Engineer: The target is an alpha/beta hydrolase from Cytophagales. The site combines an exposed strand edge, whose backbone offers hydrogen bonds, with helices mixing greasy and charged side chains. How does a 65-residue minibinder satisfy both?

Target: MVIFSHGYGQNKGGANLAYNYLTHHLASEGYLVASVQHELPTDSLLPLTGKPQVVRRSNWERGAANLLFVLSELKKRSPHLDFKHVILVGHSNGGDMTALFAHKYPHLISKIVTLDNRRMELPRTKKPGVYSLRSSDQPADEGVLPTADEQKKYKITVIKLPATIHNDMDEDATEPQRKEIISYLMTFLAD

Starting binder: MEIEDAFLMFEKDDDNGTEIVVDDEDGNPVIVYDYSVTDGFIEFTVELPTPEDEEVPFTIYYRKR

The predicted pose of the binder on its target:
Amino acid sequence: MVIFSHGYGQNKGGANLAYNYLTHHLASEGYLVASVQHELPTDSLLPLTGKPQVVRRSNWERGAANLLFVLSELKKRSPHLDFKHVILVGHSNGGDMTALFAHKYPHLISKIVTLDNRRMELPRTKKPGVYSLRSSDQPADEGVLPTADEQKKYKITVIKLPATIHNDMDEDATEPQRKEIISYLMTFLAD
Amino acid sequence: MEIEDAFLMFEKDDDNGTEIVVDDEDGNPVIVYDYSVTDGFIEFTVELPTPEDEEVPFTIYYRKR
Repeated sequence: MVIFSHGYGQNKGGANLAYNYLTHHLASEGYLVASVQHELPTDSLLPLTGKPQVVRRSNWERGAANLLFVLSELKKRSPHLDFKHVILVGHSNGGDMTALFAHKYPHLISKIVTLDNRRMELPRTKKPGVYSLRSSDQPADEGVLPTADEQKKYKITVIKLPATIHNDMDEDATEPQRKEIISYLMTFLAD
Repeated sequence: MEIEDAFLMFEKDDDNGTEIVVDDEDGNPVIVYDYSVTDGFIEFTVELPTPEDEEVPFTIYYRKR
């Protein structure tokens, strides 16, 4: 199964539905996919000023709590699903939530895939497996990405997409960009 | 939550379509009527309250075949 976390949507609604080229493809491959809506209309907006690791931490903690809740409810209500191979995928701020979840609950998940998370440190672990696609235009903050030695030590995969900007990883992706992201994602899930 | 305070994803397939069956809190099967089938995918949204009464909406996708 795959649990998906969207990027920042300004609390406008529908952000969790903006990745259907990925969620539909995963479903077509036989995965159950749960795409979580992390933004309610009544929420405070994500802080865009200040140090992200400080001012956004509470947003990531809530995102991790939402993921734990959804996973717990799925396990309670659908015990026949494969909970030994839970995969988290997250874009941008949803990728930061995904990384934080893997720090807090590494034993509940088999893999994380981040689509250009920039602020939360990727876990330096073999289990869960860690995979990250990077944009051409937005670097990660210091300490977020593993060093080359850490990538080798933990078998972490980091791939830069030379033709895909940060904001083109949702439904704004062109057909060539979608095909490239799908191909990497399916390679990671099969690994 | 309007999936009758419960869901358990359960595929029952026949020639006329898919039934989505979600168990309630007591484990009784409830048929979900508010779902869509597009290109062989099942898609439906649930909203579940946390213990803190905050809603956590999520959309389920899976292949019928």

Analyst: All structures and outcomes here are computed, not measured. Binder P57, T59 and Y61 pair backbone to backbone with target Q37, S35 and V33, while binder F58 rests against target V36 and V70.

Engineer: Each candidate modifies the baseline, the best binder so far. By your estimate, do the replacements L8N, P51K and P57G strengthen, weaken or preserve binding?

Analyst: They roughly preserve it, by this estimate, so the baseline stays. Glycine keeps the backbone bond to target Q37 but loses proline's packing against target Q37 and L40, suggesting that packing is dispensable. The other positions had little or no contact.

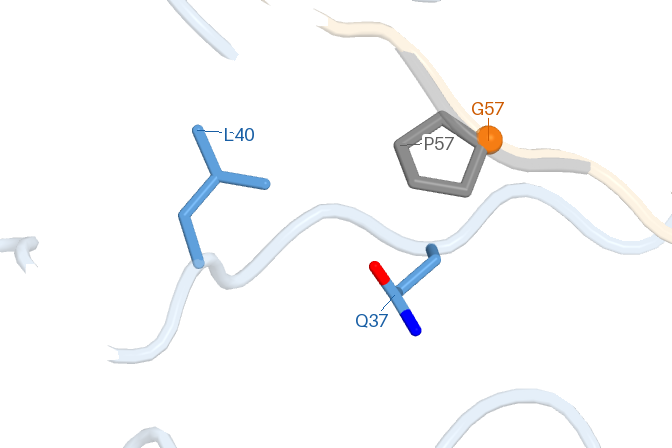
Binder P57G beside target Q37 and L40, with the old side chain gray, the new one orange and target residues blue. Dashes in these pictures mark polar contacts in a single prediction; the description keeps to bonds found in a majority of the models.

Engineer: How do V30L, F41V and Y62F change binding?

Analyst: They boost predicted binding and become the baseline. The smaller V41, on the binder's fourth strand, still covers target H24, A27 and S28. Binder F62 leaves target L32, which binder F7 picks up, and binder T38 gains a backbone hydrogen bond to target H24. Binder L30 makes no steady contact, and no single replacement can take credit.

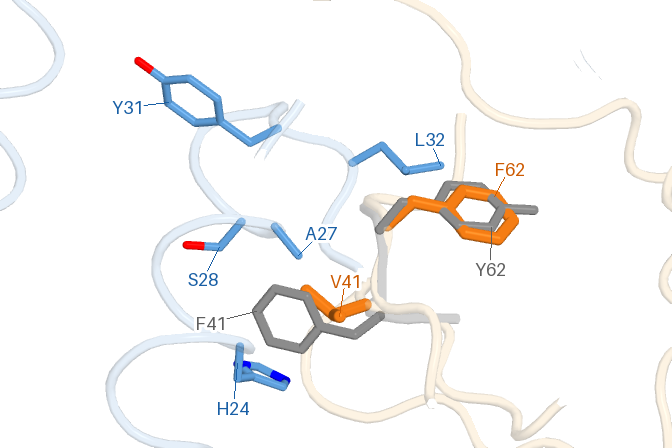
Binder F41V and Y62F near target H24, A27, S28, Y31 and L32.

Engineer: What follows from D23E, T38Y and E54D?

Analyst: Decline, predicted to be large, with no reliable pose. Tyrosine may crowd the spot where binder T38 bonds to target H24, and the shorter D54 may miss the salt bridge to target R62. Binder D23 only grazed the target.

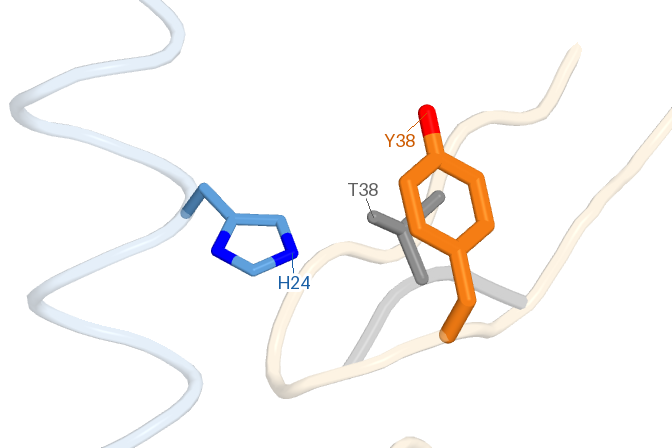
Binder T38Y near target H24, overlaid on the baseline pose.

Engineer: Is the variant with E54D, Y61E and R63M predicted to bind less well than the baseline?

Analyst: Yes, it is predicted to bind much less well, and the placement is uncertain. Binder Y61 hydrogen-bonds to target N20 and lies against target T23 and V33, a surface glutamate would probably cover poorly. Methionine cannot reproduce binder R63's hydrogen bond to the target S28 backbone. E54D recurs, so it too is suspect.

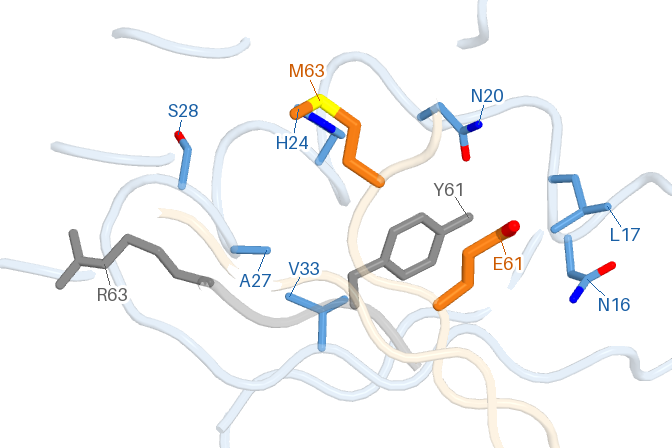
Binder Y61E and R63M overlaid on the baseline pose near target N20, H24, S28 and V33.

Engineer: Does binding rise after A6V, L48A and E55K?

Analyst: No, the prediction stays about flat, and the baseline stands. Binder A48 keeps target F69 and E73, trading target R77 for V70, while binder F58 gains target E73 and L74, perhaps compensating. Binder positions 6 and 55 remain peripheral.

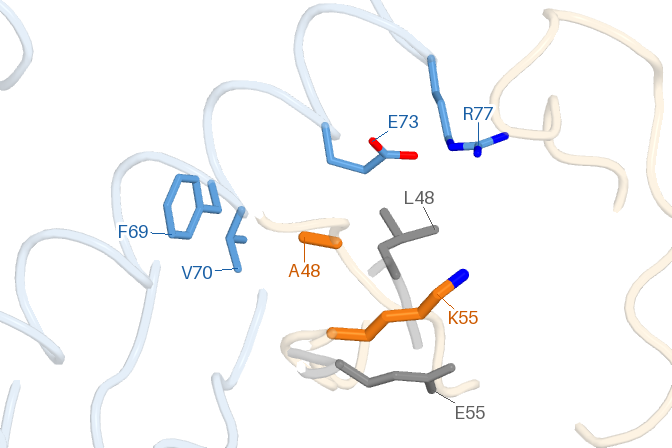
Binder L48A and E55K with target F69, V70, E73 and R77.

Engineer: What is your estimate for E4T, E25A, E55L and I60S?

Analyst: They weaken binding greatly, by this estimate, leaving no dependable pose. Binder E4 sat by the like-charged target D82, and the others made only glancing contacts, which explains little. Serine may leave a gap where binder I60 approaches target L32 and L74.

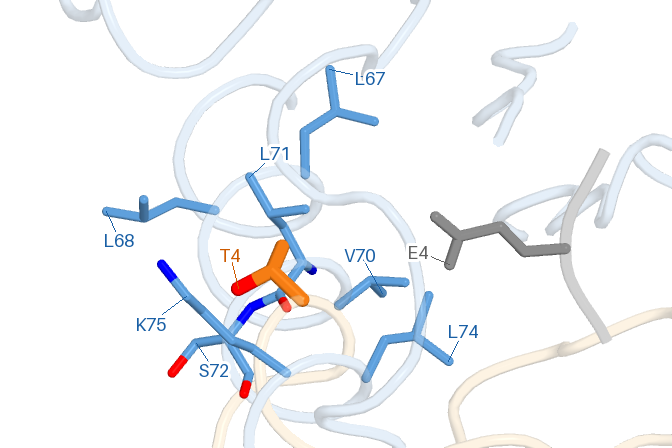
Binder E4T overlaid on the baseline pose, with target residues including V70, L71 and L74.

Engineer: Briefly, what do E43T, E55A and I60K do?

Analyst: They erode predicted binding severely, and the complex cannot be placed with confidence. All three original residues only brush the target, but lysine would bring charge toward greasy target L32, V33 and L74. Losing binder I60 is a plausible cause, though not an isolated one.

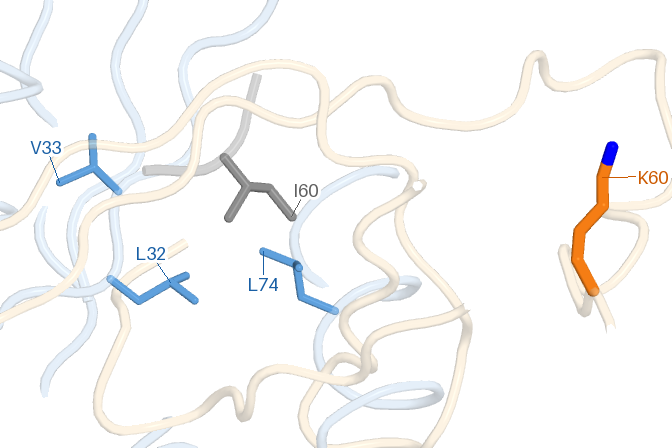
Binder I60K overlaid on the baseline pose beside target L32, V33 and L74.

Engineer: Give a verdict on E2D, N28V, P29R and E43R.

Analyst: Improvement, as modelled, making this the baseline. Binder D2 hydrogen-bonds to target H80, where glutamate had no steady contact. Binder I3 and E4 gain bonds to target S78, and binder E4 also reaches target H80. The other replacements make little or no contact, so anchoring the binder's N-terminus is the likeliest explanation.

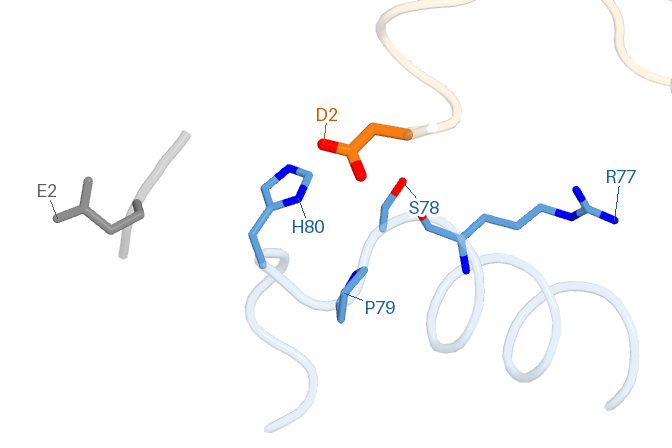
Binder E2D near target R77, S78, P79 and H80, with the earlier binder superimposed.

Engineer: Should one expect E4D, G40N and P57V to bind less well?

Analyst: No, one would expect better binding, and they carry forward. Binder D4 keeps the bonds to target S78 and H80, and binder D2 adds one to target S78. Binder V57 gives up target L40 but still pairs with target Q37, and valine generally suits strands better than proline. Binder N40 has no steady contact. Either the loop bonds or the strand could account for the gain.

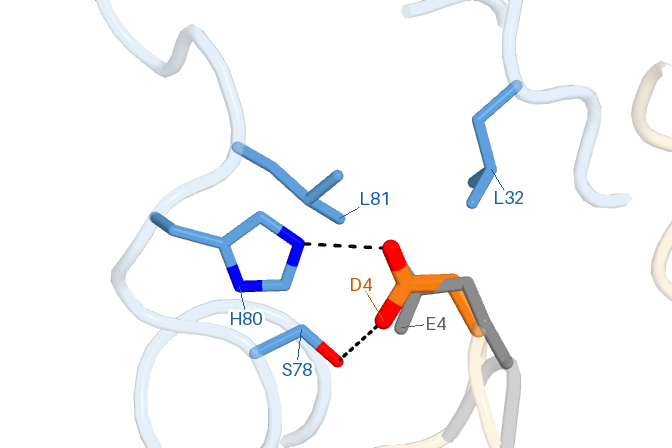
Binder E4D with target L32, S78, H80 and L81.

Engineer: Determine whether binding rises after F58Y, R63D and R65I.

Analyst: No, it is predicted to fall sharply, with no trustworthy pose. Tyrosine would bring a hydroxyl toward nonpolar target V36 and V70, and aspartate cannot donate binder R63's bond to the target S28 backbone. Either could matter, whereas binder R65 only skimmed target H80.

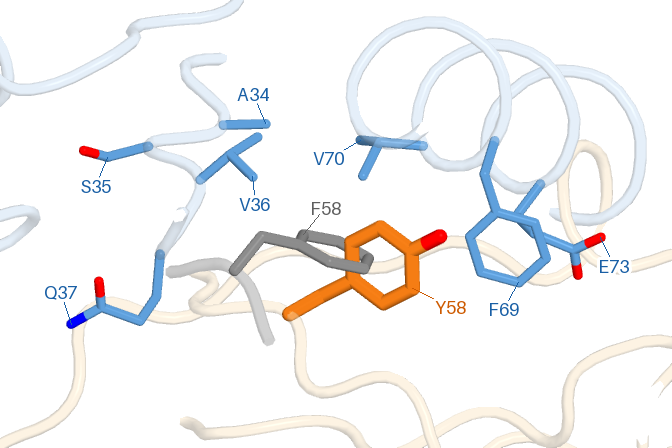
Binder F58Y overlaid on the baseline pose near target V36, F69 and V70.

Engineer: Do D24N, V57P and R63K strengthen, weaken or preserve binding?

Analyst: They weaken it, by this estimate. Neutral binder N24 exchanges salt bridges with target K76 and R77 for a hydrogen bond to the latter's backbone. Binder K63 loses the bond to target S28, hinting that positive charge alone is insufficient. Proline regains target L40, but binder D2 releases target S78.

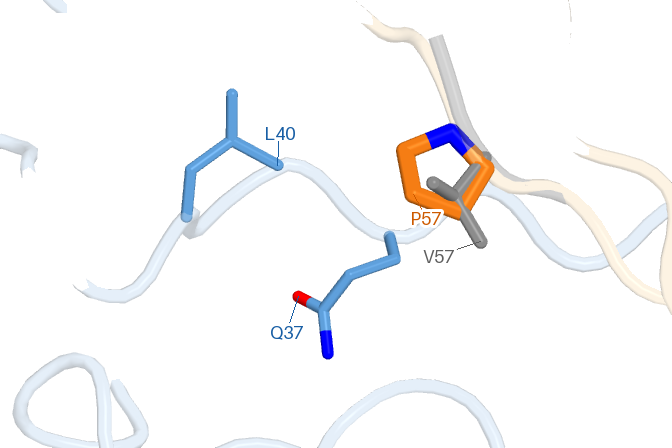
Binder V57P beside target Q37 and L40.

Engineer: Explain how L48F, E55N, F58M and F62E affect binding.

Analyst: They erode it, in the prediction, although binder F48 adds target R77 and binder M58 adds target L74. Binder N55 stays marginal. Binder E62 and I60 both slip from target L32, and binder I3 loses target R77 and S78. Those losses may outweigh the added packing.

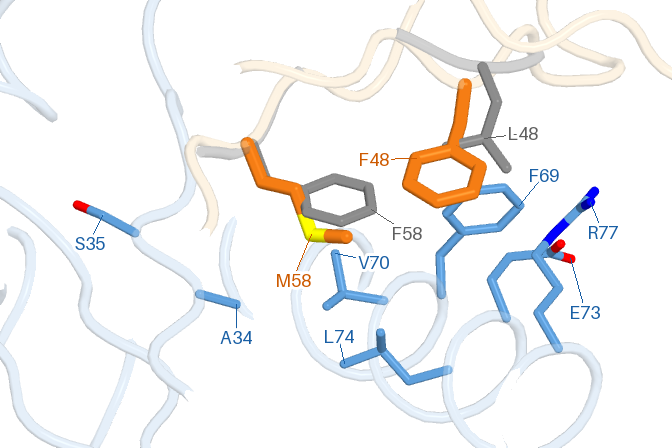
Binder F58M and L48F near target F69, V70, E73, L74 and R77.

Engineer: And a verdict on R43E, T50K, V57P and F58L?

Analyst: Decline, a steep one as computed, and the pose moves. Binder K50 bonds to target N66 but approaches the like-charged target R62. Binder L58 adds target A34, binder P57 adds target L40, and binder E43 stays peripheral. Repulsion may contribute, as may binder D2 losing target S78.

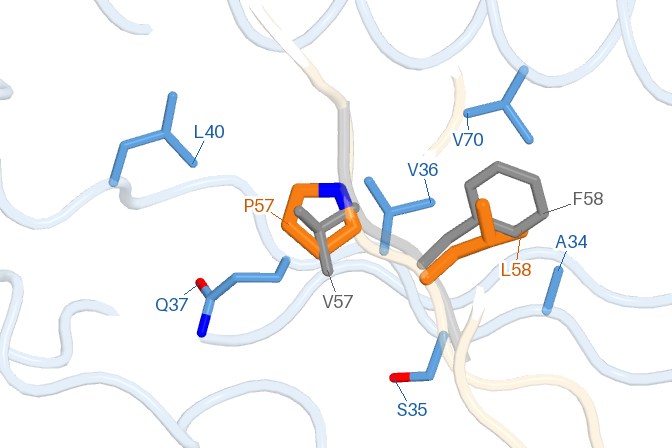
Binder F58L and V57P with target A34, V36, Q37, L40 and V70.

Engineer: Is the variant with V28A, D39Y, L48M and V56Q expected to bind less well than the baseline?

Analyst: Yes, its predicted binding is far weaker, with the pose unresolved. Binder L48 and V56 both lean on target F69, while the other two hardly touch the target. Since alanine was tolerated at binder position 48, polar glutamine beside that ring seems more suspect.

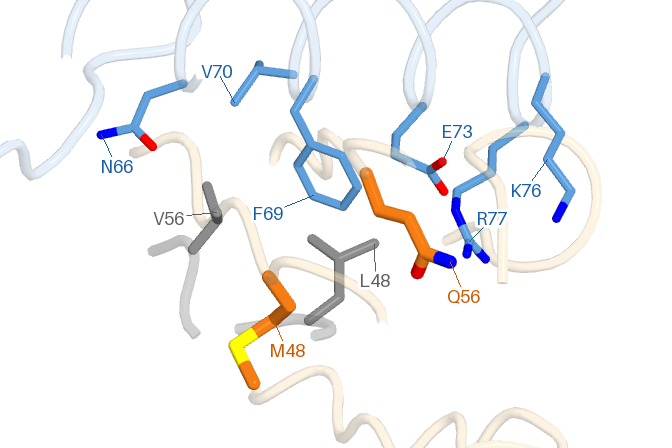
Binder L48M and V56Q overlaid on the baseline pose near target N66, F69, V70 and E73.

Engineer: Does binding rise with D2Y, T50V, E54W and I60K?

Analyst: No, predicted binding drops heavily and no credible pose emerges. Tyrosine removes the carboxylate that bonds to target S78 and H80, and lysine displaces the isoleucine now resting on target L32 and A34. Binder T50 touched target F69 and binder E54 grazed target R62, but their effects cannot be separated out.

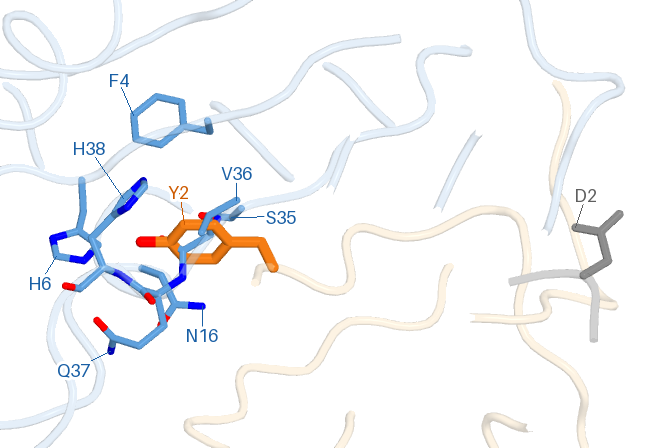
Binder D2Y overlaid on the baseline pose, with target residues including F4, H6 and H38.

Engineer: Your best estimate for T50R, E55F, V57P and F58L?

Analyst: They weaken binding, by this estimate. Binder R50 bonds to target N66, binder F55 and P57 pack against target L40, and binder L58 adds target A34. Yet binder D2 loses its bond to target S78 and binder I60 leaves target L32, so where contacts form seems to matter more than how many.

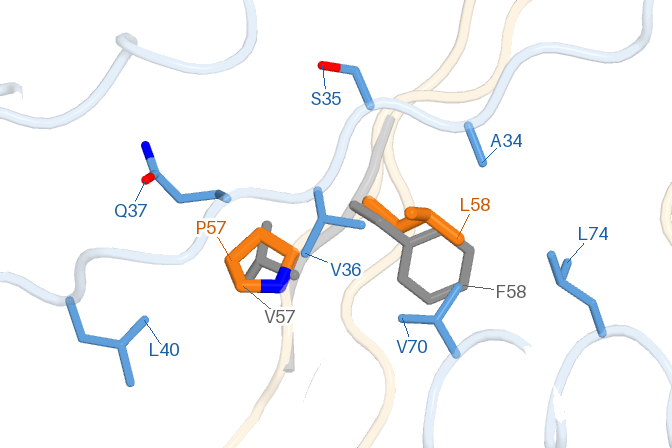
Binder F58L and V57P near target A34, V36, L40, V70 and L74.

Engineer: How do I3L, T50R and R63K change binding?

Analyst: They erode modelled binding. In the binder's helix, L3 contacts target L32 instead of target L74, R77 and S78, and binder D2 also loses target S78. Binder K63 again misses the bond to target S28. Binder R50's bond to target N66 apparently cannot compensate.

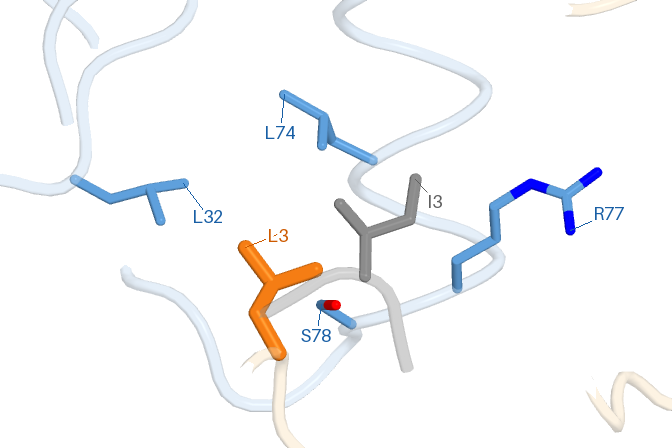
Binder I3L among target L32, L74, R77 and S78.

Engineer: Which design comes out best?

Analyst: The one carrying V30L, F41V, Y62F, E2D, N28V, P29R, E43R, E4D, G40N and P57V. It is predicted to bind far better than the start, with a confidently modelled interface.

Final binder: MDIDDAFLMFEKDDDNGTEIVVDDEDGVRLIVYDYSVTDNVIRFTVELPTPEDEEVVFTIYFRKR

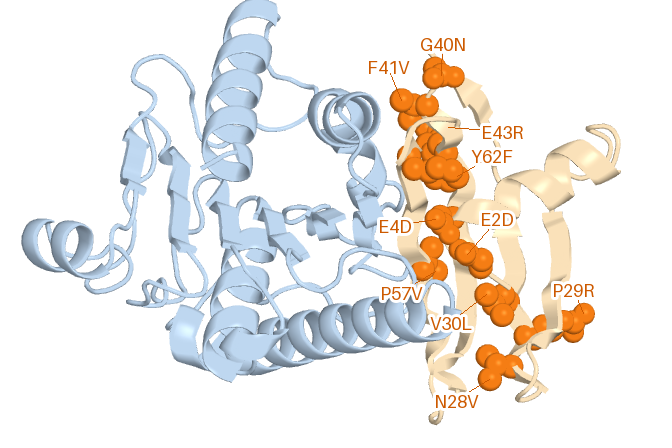
The final complex, with the target pale blue, the binder pale orange and side chains that differ from the start as orange spheres.

Engineer: So what does this target want from a binder?

Analyst: The predictions favor a strand pairing with target V33, S35 and Q37, carrying binder V57, aromatic F58 and Y61, hydrogen-bonding T59, nonpolar I60 and F62, and R63 to reach the target S28 backbone. Binder L48, T50 and V56 cover target F69, and valine suffices at binder position 41. At the rim, they favor aspartates at binder positions 2 and 4 for target S78 and H80, isoleucine between them, and acidic binder D24 and D26 facing target K76.

They disfavor polar or charged residues at binder positions 56, 60 and 62, replacing binder F58, Y61 or R63, and extra packing that costs the hold on target S78. Because replacements always come in groups, each preference remains an inference.